Target, a bacterial glyoxalase/bleomycin resistance protein: MENKWDGLITFFGTKDLEVTHKFYNKLLGLPLYKDQGECRIYSVPGGGKIGFCTHLSVVIGDKSPIITLLAKDVDNIYARIVESGFSIPKLPEENKKFNIYHFFVNDPNGYTVEIQKFLD

Starting binder, a nanobody: EVKLVESGGGLVQPGGSLRLSCAASGFTSGILLMAWYRQTPGKQRDLVADIFLNDPQDYGDSVKGRFTISRDNTKNTVYLQMNSLKPEDTAVYYCTAWYWPNRGGTGQDRSWGQGTQVTVSS

Computed backbone of the complex, before any changes:
């Protein structure tokens, strides 16, 4: 089955496409892949796509979903988000159990977004 | 509940300047996007400018270079500096804000102000 798939999109609900666009496209720099009216889909340049649709409910569990974006320079992204006016109470930190360097932020919908790199 | 109060509108001659203010109250700490829209009778509200957190984002094509949106970092007050005003800028200007009410809340509620009239007399 390997190499039969052309890509991956994960869809989430949103109540507001414009605020979501400001966060993912303008703040985080994800390119807009498609605008389907009720849905907007963003590319993650390293692979995959994430979409947000107004006809889907926003569903947030205790610790999921988590949207993890991998980045080479976690500190730079942290600084950009803080400079934009976000308060992120915890600095990026190493987690030795998973050998990662990361921080978390909530998006406009309330989803947990993790900005992460692997240290190995 | 978020309450938005606009001020600073009025009558001004073409080429003049005005500064609009919009003060938000009753909010949690999660106001994400504030914006100015304007409306003339019989038309839809049009985006004038918006600011995401502290970063100005978009301007309407007809106001670029003449209007500047800004936000007071210590208050939830947004400003619209309007320079080189034209009769075409005559409208009711509305402030709006998007916010989430709580950490973990799912609402992206949108609030509107009452509007302030700007009249540019020829």

The target site combines a helix bearing Val19, Lys22, Phe23 and Leu27 with patches around Ser84, Phe86 and Pro108. The binder meets it with all three binding loops, CDR1 to CDR3. Numbering runs sequentially along each chain, not by an antibody scheme.

All structures and binding effects here are computed, not measured. Each mutant carries one swap in the binder and is compared with the incumbent, the best design so far.

Problem. True or false: with Leu53 to His, the binder no longer binds as well as the incumbent.

Solution. True, it is predicted to bind less well. Leu53, in CDR2, rests against the target's Ser84 and Phe86, whereas the mutant has no reliable placement. A polar ring is probably a poor substitute for leucine beside that phenylalanine.

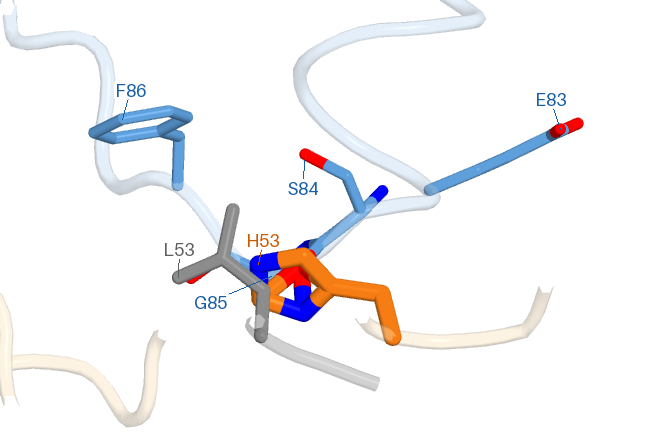
Leu53 to His, with the old side chain gray, the new one orange, and target residues Glu83 through Phe86 blue. Throughout, dashed lines are the polar contacts of just the one model drawn; the discussion ignores those that don't recur across predictions.

Problem. Categorise Gly107 to Ile: affinity-enhancing, affinity-reducing or affinity-neutral.

Solution. Affinity-reducing, by prediction. Gly107, in CDR3, has no lasting target contact and the mutant's pose is uncertain, so contacts do not explain the loss. The loop may need glycine's flexibility or small size.

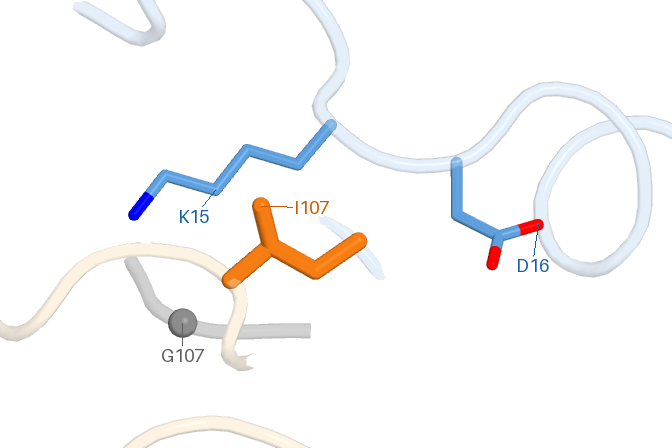
Gly107 to Ile, overlaid on the incumbent's pose near target Lys15 and Asp16.

Problem. What does Leu53 to Trp do to the binder's affinity?

Solution. It lowers predicted affinity sharply. Leucine's fit against target Ser84 and Phe86 gives way to an unsettled pose. Tryptophan is hydrophobic but bulky, and together with histidine it suggests that this spot prefers a compact aliphatic group to a ring.

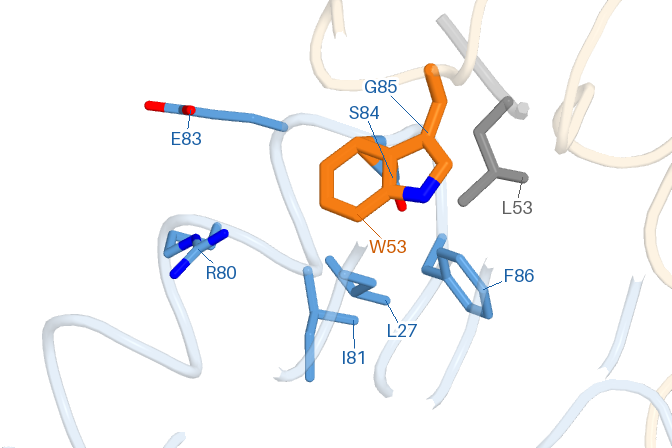
Leu53 to Trp among target residues including Leu27, Ser84 and Phe86.

Problem. Is binding lower or higher after Thr106 to Asn?

Solution. Neither; predicted binding is essentially the same. Thr106, in CDR3, only grazes the target's Lys15, and asparagine finds no steady partner, so little seems to be at stake. Threonine stays.

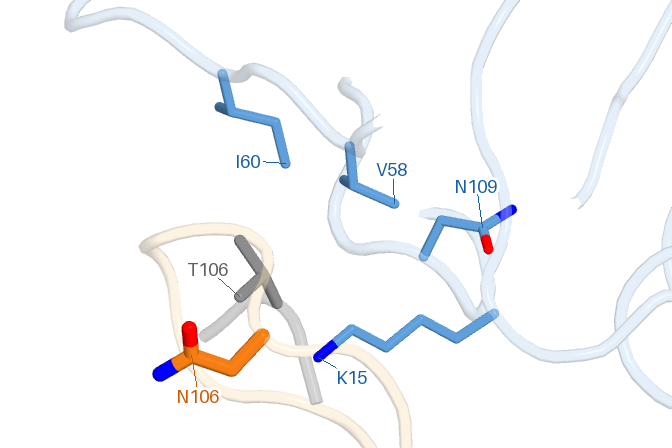
Thr106 to Asn, with target Lys15, Val58, Ile60 and Asn109.

Problem. How does Phe52 to Met alter recognition of the target?

Solution. Modelled recognition worsens. The CDR2 ring lies against target Lys22, Phe23 and Leu27, and the mutant cannot be placed with confidence. Flexible methionine probably covers this surface less well than a flat, rigid ring.

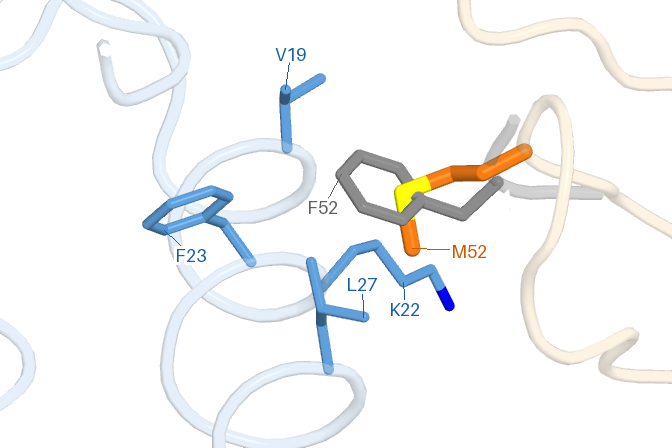
Phe52 to Met, overlaid on the incumbent's pose beside target Val19, Lys22, Phe23 and Leu27.

Problem. True or false: with Gln57 to Pro, the binder no longer binds as well as the incumbent.

Solution. False; it is predicted to bind better and becomes the incumbent. Gln57 leans on target Lys22 and Lys26, while proline makes no lasting contact. Elsewhere, binder Arg110 gains a salt bridge to target Asp16, and binder Leu33 loses touch with target Lys22. Proline may help indirectly, by stiffening CDR2 and adjusting how the binder sits.

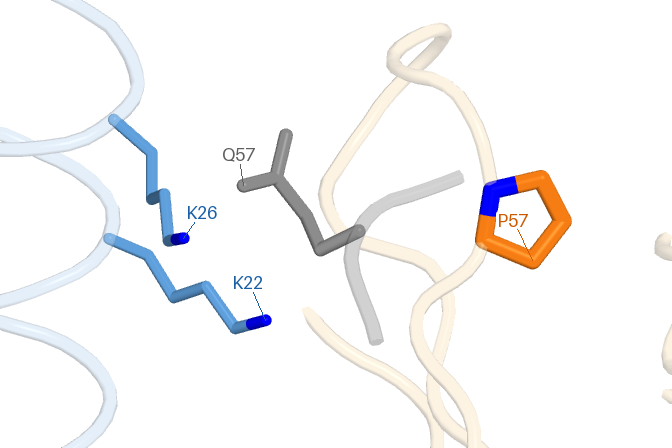
Gln57 to Pro, with target Lys22 and Lys26.

Problem. Categorise Phe52 to Glu: affinity-enhancing, affinity-reducing or affinity-neutral.

Solution. Strongly affinity-reducing, as computed. In this incumbent the ring touches target Lys22, Phe23 and Phe86; with glutamate, no dependable pose emerges. Despite the nearby lysine, burying a charge on this largely nonpolar patch is probably costly.

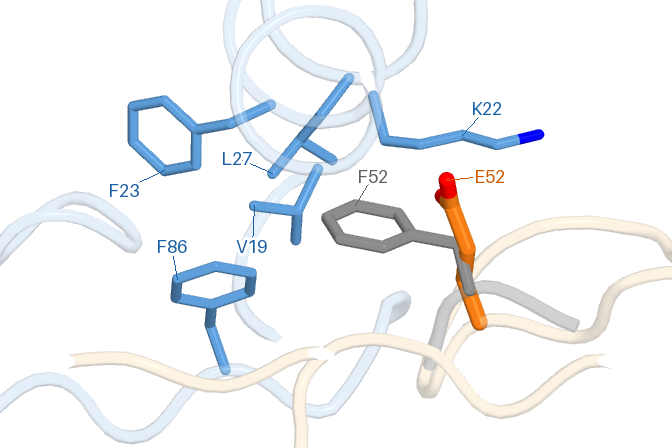
Phe52 to Glu, overlaid on the incumbent's pose near target Lys22, Phe23 and Phe86.

Problem. What does Pro101 to Ile do to affinity?

Solution. Nothing meaningful; predicted affinity holds steady, and proline stays. Pro101, in CDR3, sits against target Pro108 and Asn109. Isoleucine gives up those contacts, but binder Gln108 now touches target Asn109 and hydrogen-bonds to its backbone, which may compensate.

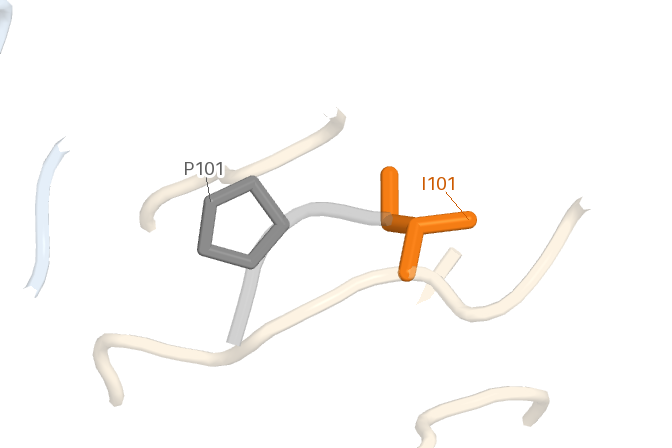
Pro101 to Ile, with the incumbent overlaid on the mutant's pose and no target residue near enough to draw.

Problem. Is binding lower or higher after Leu33 to Gly?

Solution. Much lower, by prediction. Leu33, in CDR1, meets the target's Val19, and the mutant has no trustworthy pose. Glycine removes the hydrophobic side chain and may also loosen the backbone.

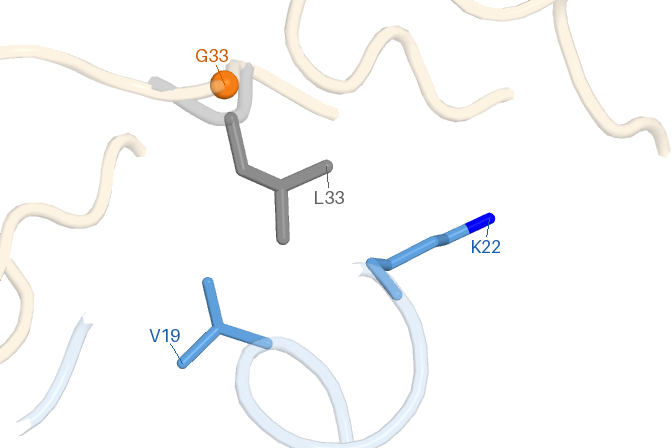
Leu33 to Gly, overlaid on the incumbent's pose beside target Val19 and Lys22.

Problem. How does Asp109 to Lys alter recognition of the target?

Solution. Predicted recognition worsens greatly. Asp109, in CDR3, forms a salt bridge with target Lys15, while the mutant's placement is unresolved. Reversing the charge probably turns attraction into repulsion.

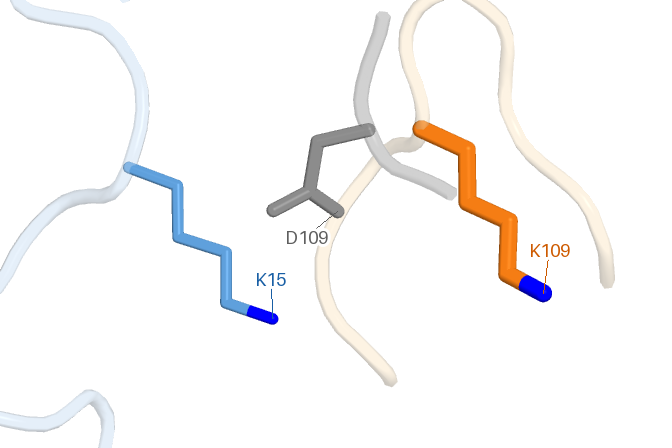
Asp109 to Lys, with target Lys15.

Problem. True or false: with Asp55 to Thr, the binder no longer binds as well as the incumbent.

Solution. False; predicted binding is far better, and the swap is carried forward. Asp55, in CDR2, forms a salt bridge with target Arg80. Threonine trades it for a hydrogen bond to target Lys26 and packing against Ser84. Binder Pro56 adds a backbone hydrogen bond to the same lysine, and binder Leu33 regains target Lys22. A closer fit along the helix appears to outweigh the lost charge pair.

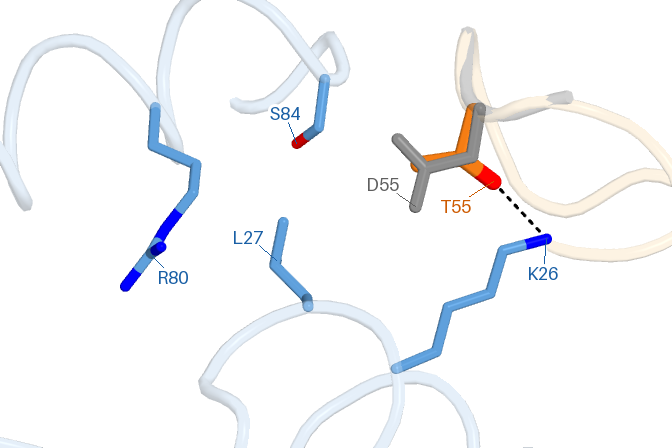
Asp55 to Thr, with target Lys26, Leu27, Arg80 and Ser84.

Problem. Categorise Gln108 to Val: affinity-enhancing, affinity-reducing or affinity-neutral.

Solution. Affinity-enhancing in the model, so this mutant becomes the incumbent. The CDR3 glutamine has no steady partner, whereas valine nestles against target Val19 and Pro108 and forms a backbone-to-backbone hydrogen bond with that proline. A small, branched hydrophobe plausibly suits these nonpolar neighbours. Other contacts shift too: binder Leu32, Leu53 and Asn54 gain contacts along target Ser84 to Phe86, while binder Phe52 leaves target Phe23 and Phe86, and binder Pro101 leaves target Pro108.

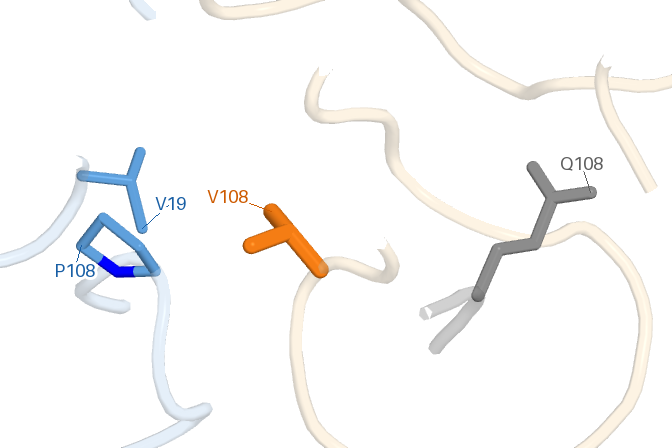
Gln108 to Val near target Val19 and Pro108, with the earlier binder overlaid on the mutant's pose.

Problem. What does Thr106 to Gln do to affinity?

Solution. Nothing meaningful is predicted, and threonine stays. It merely brushes target Val58, Ile60 and Asn109, and glutamine holds no contact. Binder Trp100 parts from target Phe86 without evident cost. As with asparagine, the position looks peripheral.

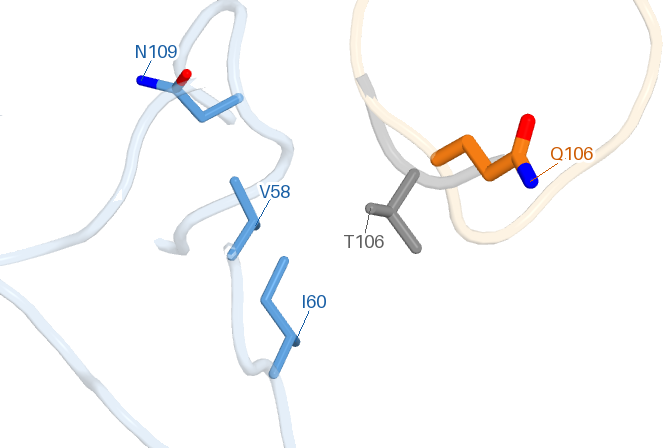
Thr106 to Gln, with target Val58, Ile60 and Asn109.

Problem. Is binding lower or higher after Pro56 to Gln?

Solution. Neither; computed binding is about the same, so proline remains. Both residues hydrogen-bond to target Lys26 through the CDR2 backbone, which may be why the side chain matters little. Binder Trp100 again loses target Phe86.

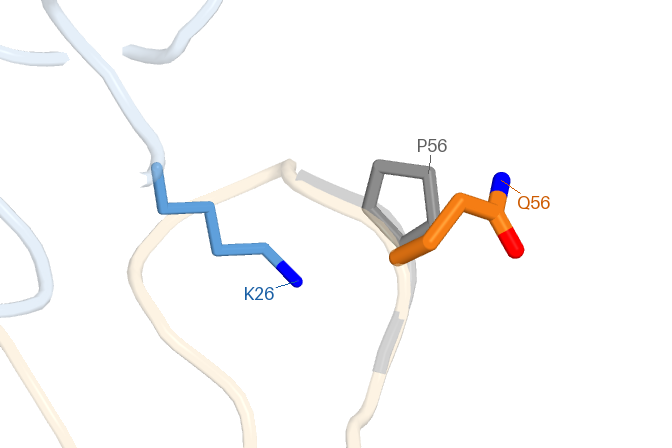
Pro56 to Gln, with target Lys26.

Problem. How does Phe52 to Met alter recognition when made in the present incumbent?

Solution. Predicted recognition worsens here too. Phenylalanine spans target Lys22 and Leu27, but methionine reaches only the lysine. Binder Leu32 loses target Val19, binder Leu53 loses target Phe86, and binder Asn54 exchanges its backbone-to-backbone bond with target Ser84 for a hydrogen bond to the backbone of Glu83. The ring may help seat its neighbours.

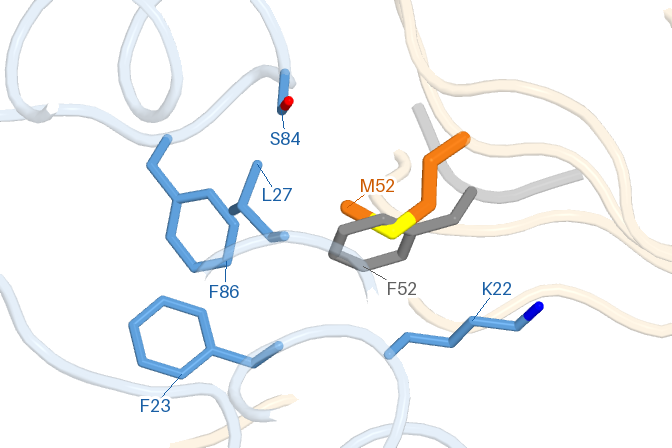
Phe52 to Met, with target Lys22, Phe23, Leu27, Ser84 and Phe86.

Problem. True or false: with Asn54 to Pro, the binder no longer binds as well as the incumbent.

Solution. True, it is expected to bind less well. Asn54, in CDR2, hydrogen-bonds to the backbone of target Ser84 through both its backbone and its side chain. Proline touches target Glu83 and Ser84 but cannot donate a hydrogen bond, a likely cause of the loss. Binder Leu32 also loses target Val19 and Pro108, and binder Leu53 loses target Ser84.

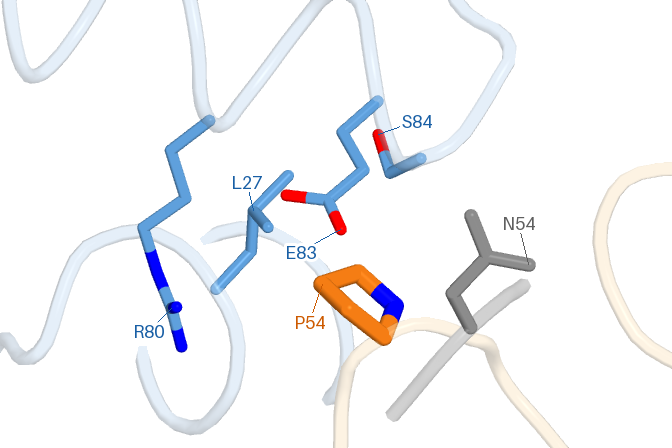
Asn54 to Pro near target Glu83 and Ser84, with the incumbent overlaid on the mutant's pose.

Problem. Categorise Asp50 to Gln: affinity-enhancing, affinity-reducing or affinity-neutral.

Solution. Strongly affinity-reducing, by prediction. Asp50, in CDR2, forms a salt bridge with target Lys22. Neutral glutamine still touches that lysine and hydrogen-bonds to target Glu18, but these contacts apparently cannot replace the charge pair.

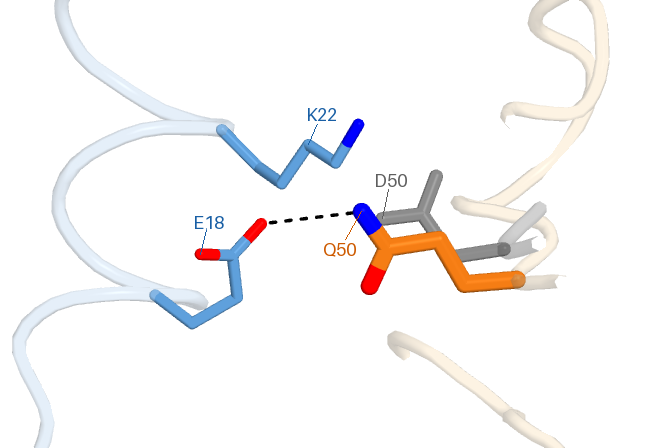
Asp50 to Gln, with target Glu18 and Lys22.

The best design overall carries Gln57 to Pro, Asp55 to Thr and Gln108 to Val. Its interface is confidently modelled, and it is predicted to bind far better than the start.

Final binder: EVKLVESGGGLVQPGGSLRLSCAASGFTSGILLMAWYRQTPGKQRDLVADIFLNTPPDYGDSVKGRFTISRDNTKNTVYLQMNSLKPEDTAVYYCTAWYWPNRGGTGVDRSWGQGTQVTVSS

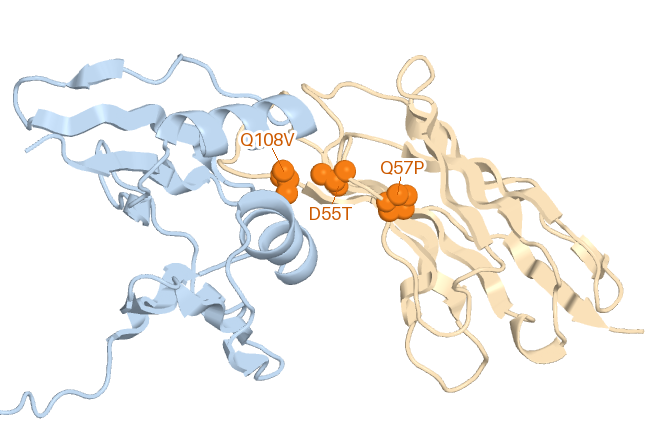
The final complex, with the target pale blue, the binder pale orange, and side chains that differ from the start as orange spheres.

Against this target, the predictions favor a hydrophobic centre flanked by matched charges. In the centre, binder Leu33 and Phe52 cover target Val19, Lys22 and Leu27, binder Leu53 fits against target Ser84 to Phe86, and binder Val108 spans target Val19 and Pro108. Binder Leu32, Trp98 and Trp100 add packing, though no swap tests them.

Among the charges, aspartates are favored at binder positions 50 and 109, facing target Lys22 and Lys15 respectively. Binder Asp58 also pairs with target Lys22 and Lys26, and binder Arg110 with target Asp16. CDR2 does best with a hydrogen-bond donor at 54, a small neutral threonine at 55 and proline at 57, while binder positions 56, 101 and 106 tolerate the swaps tried.

The predictions disfavor histidine or tryptophan at binder position 53, losing the aromatic ring at 52, stripping the side chain from 33, proline at 54, bulk at 107, and neutralising the charge at 50 or reversing it at 109.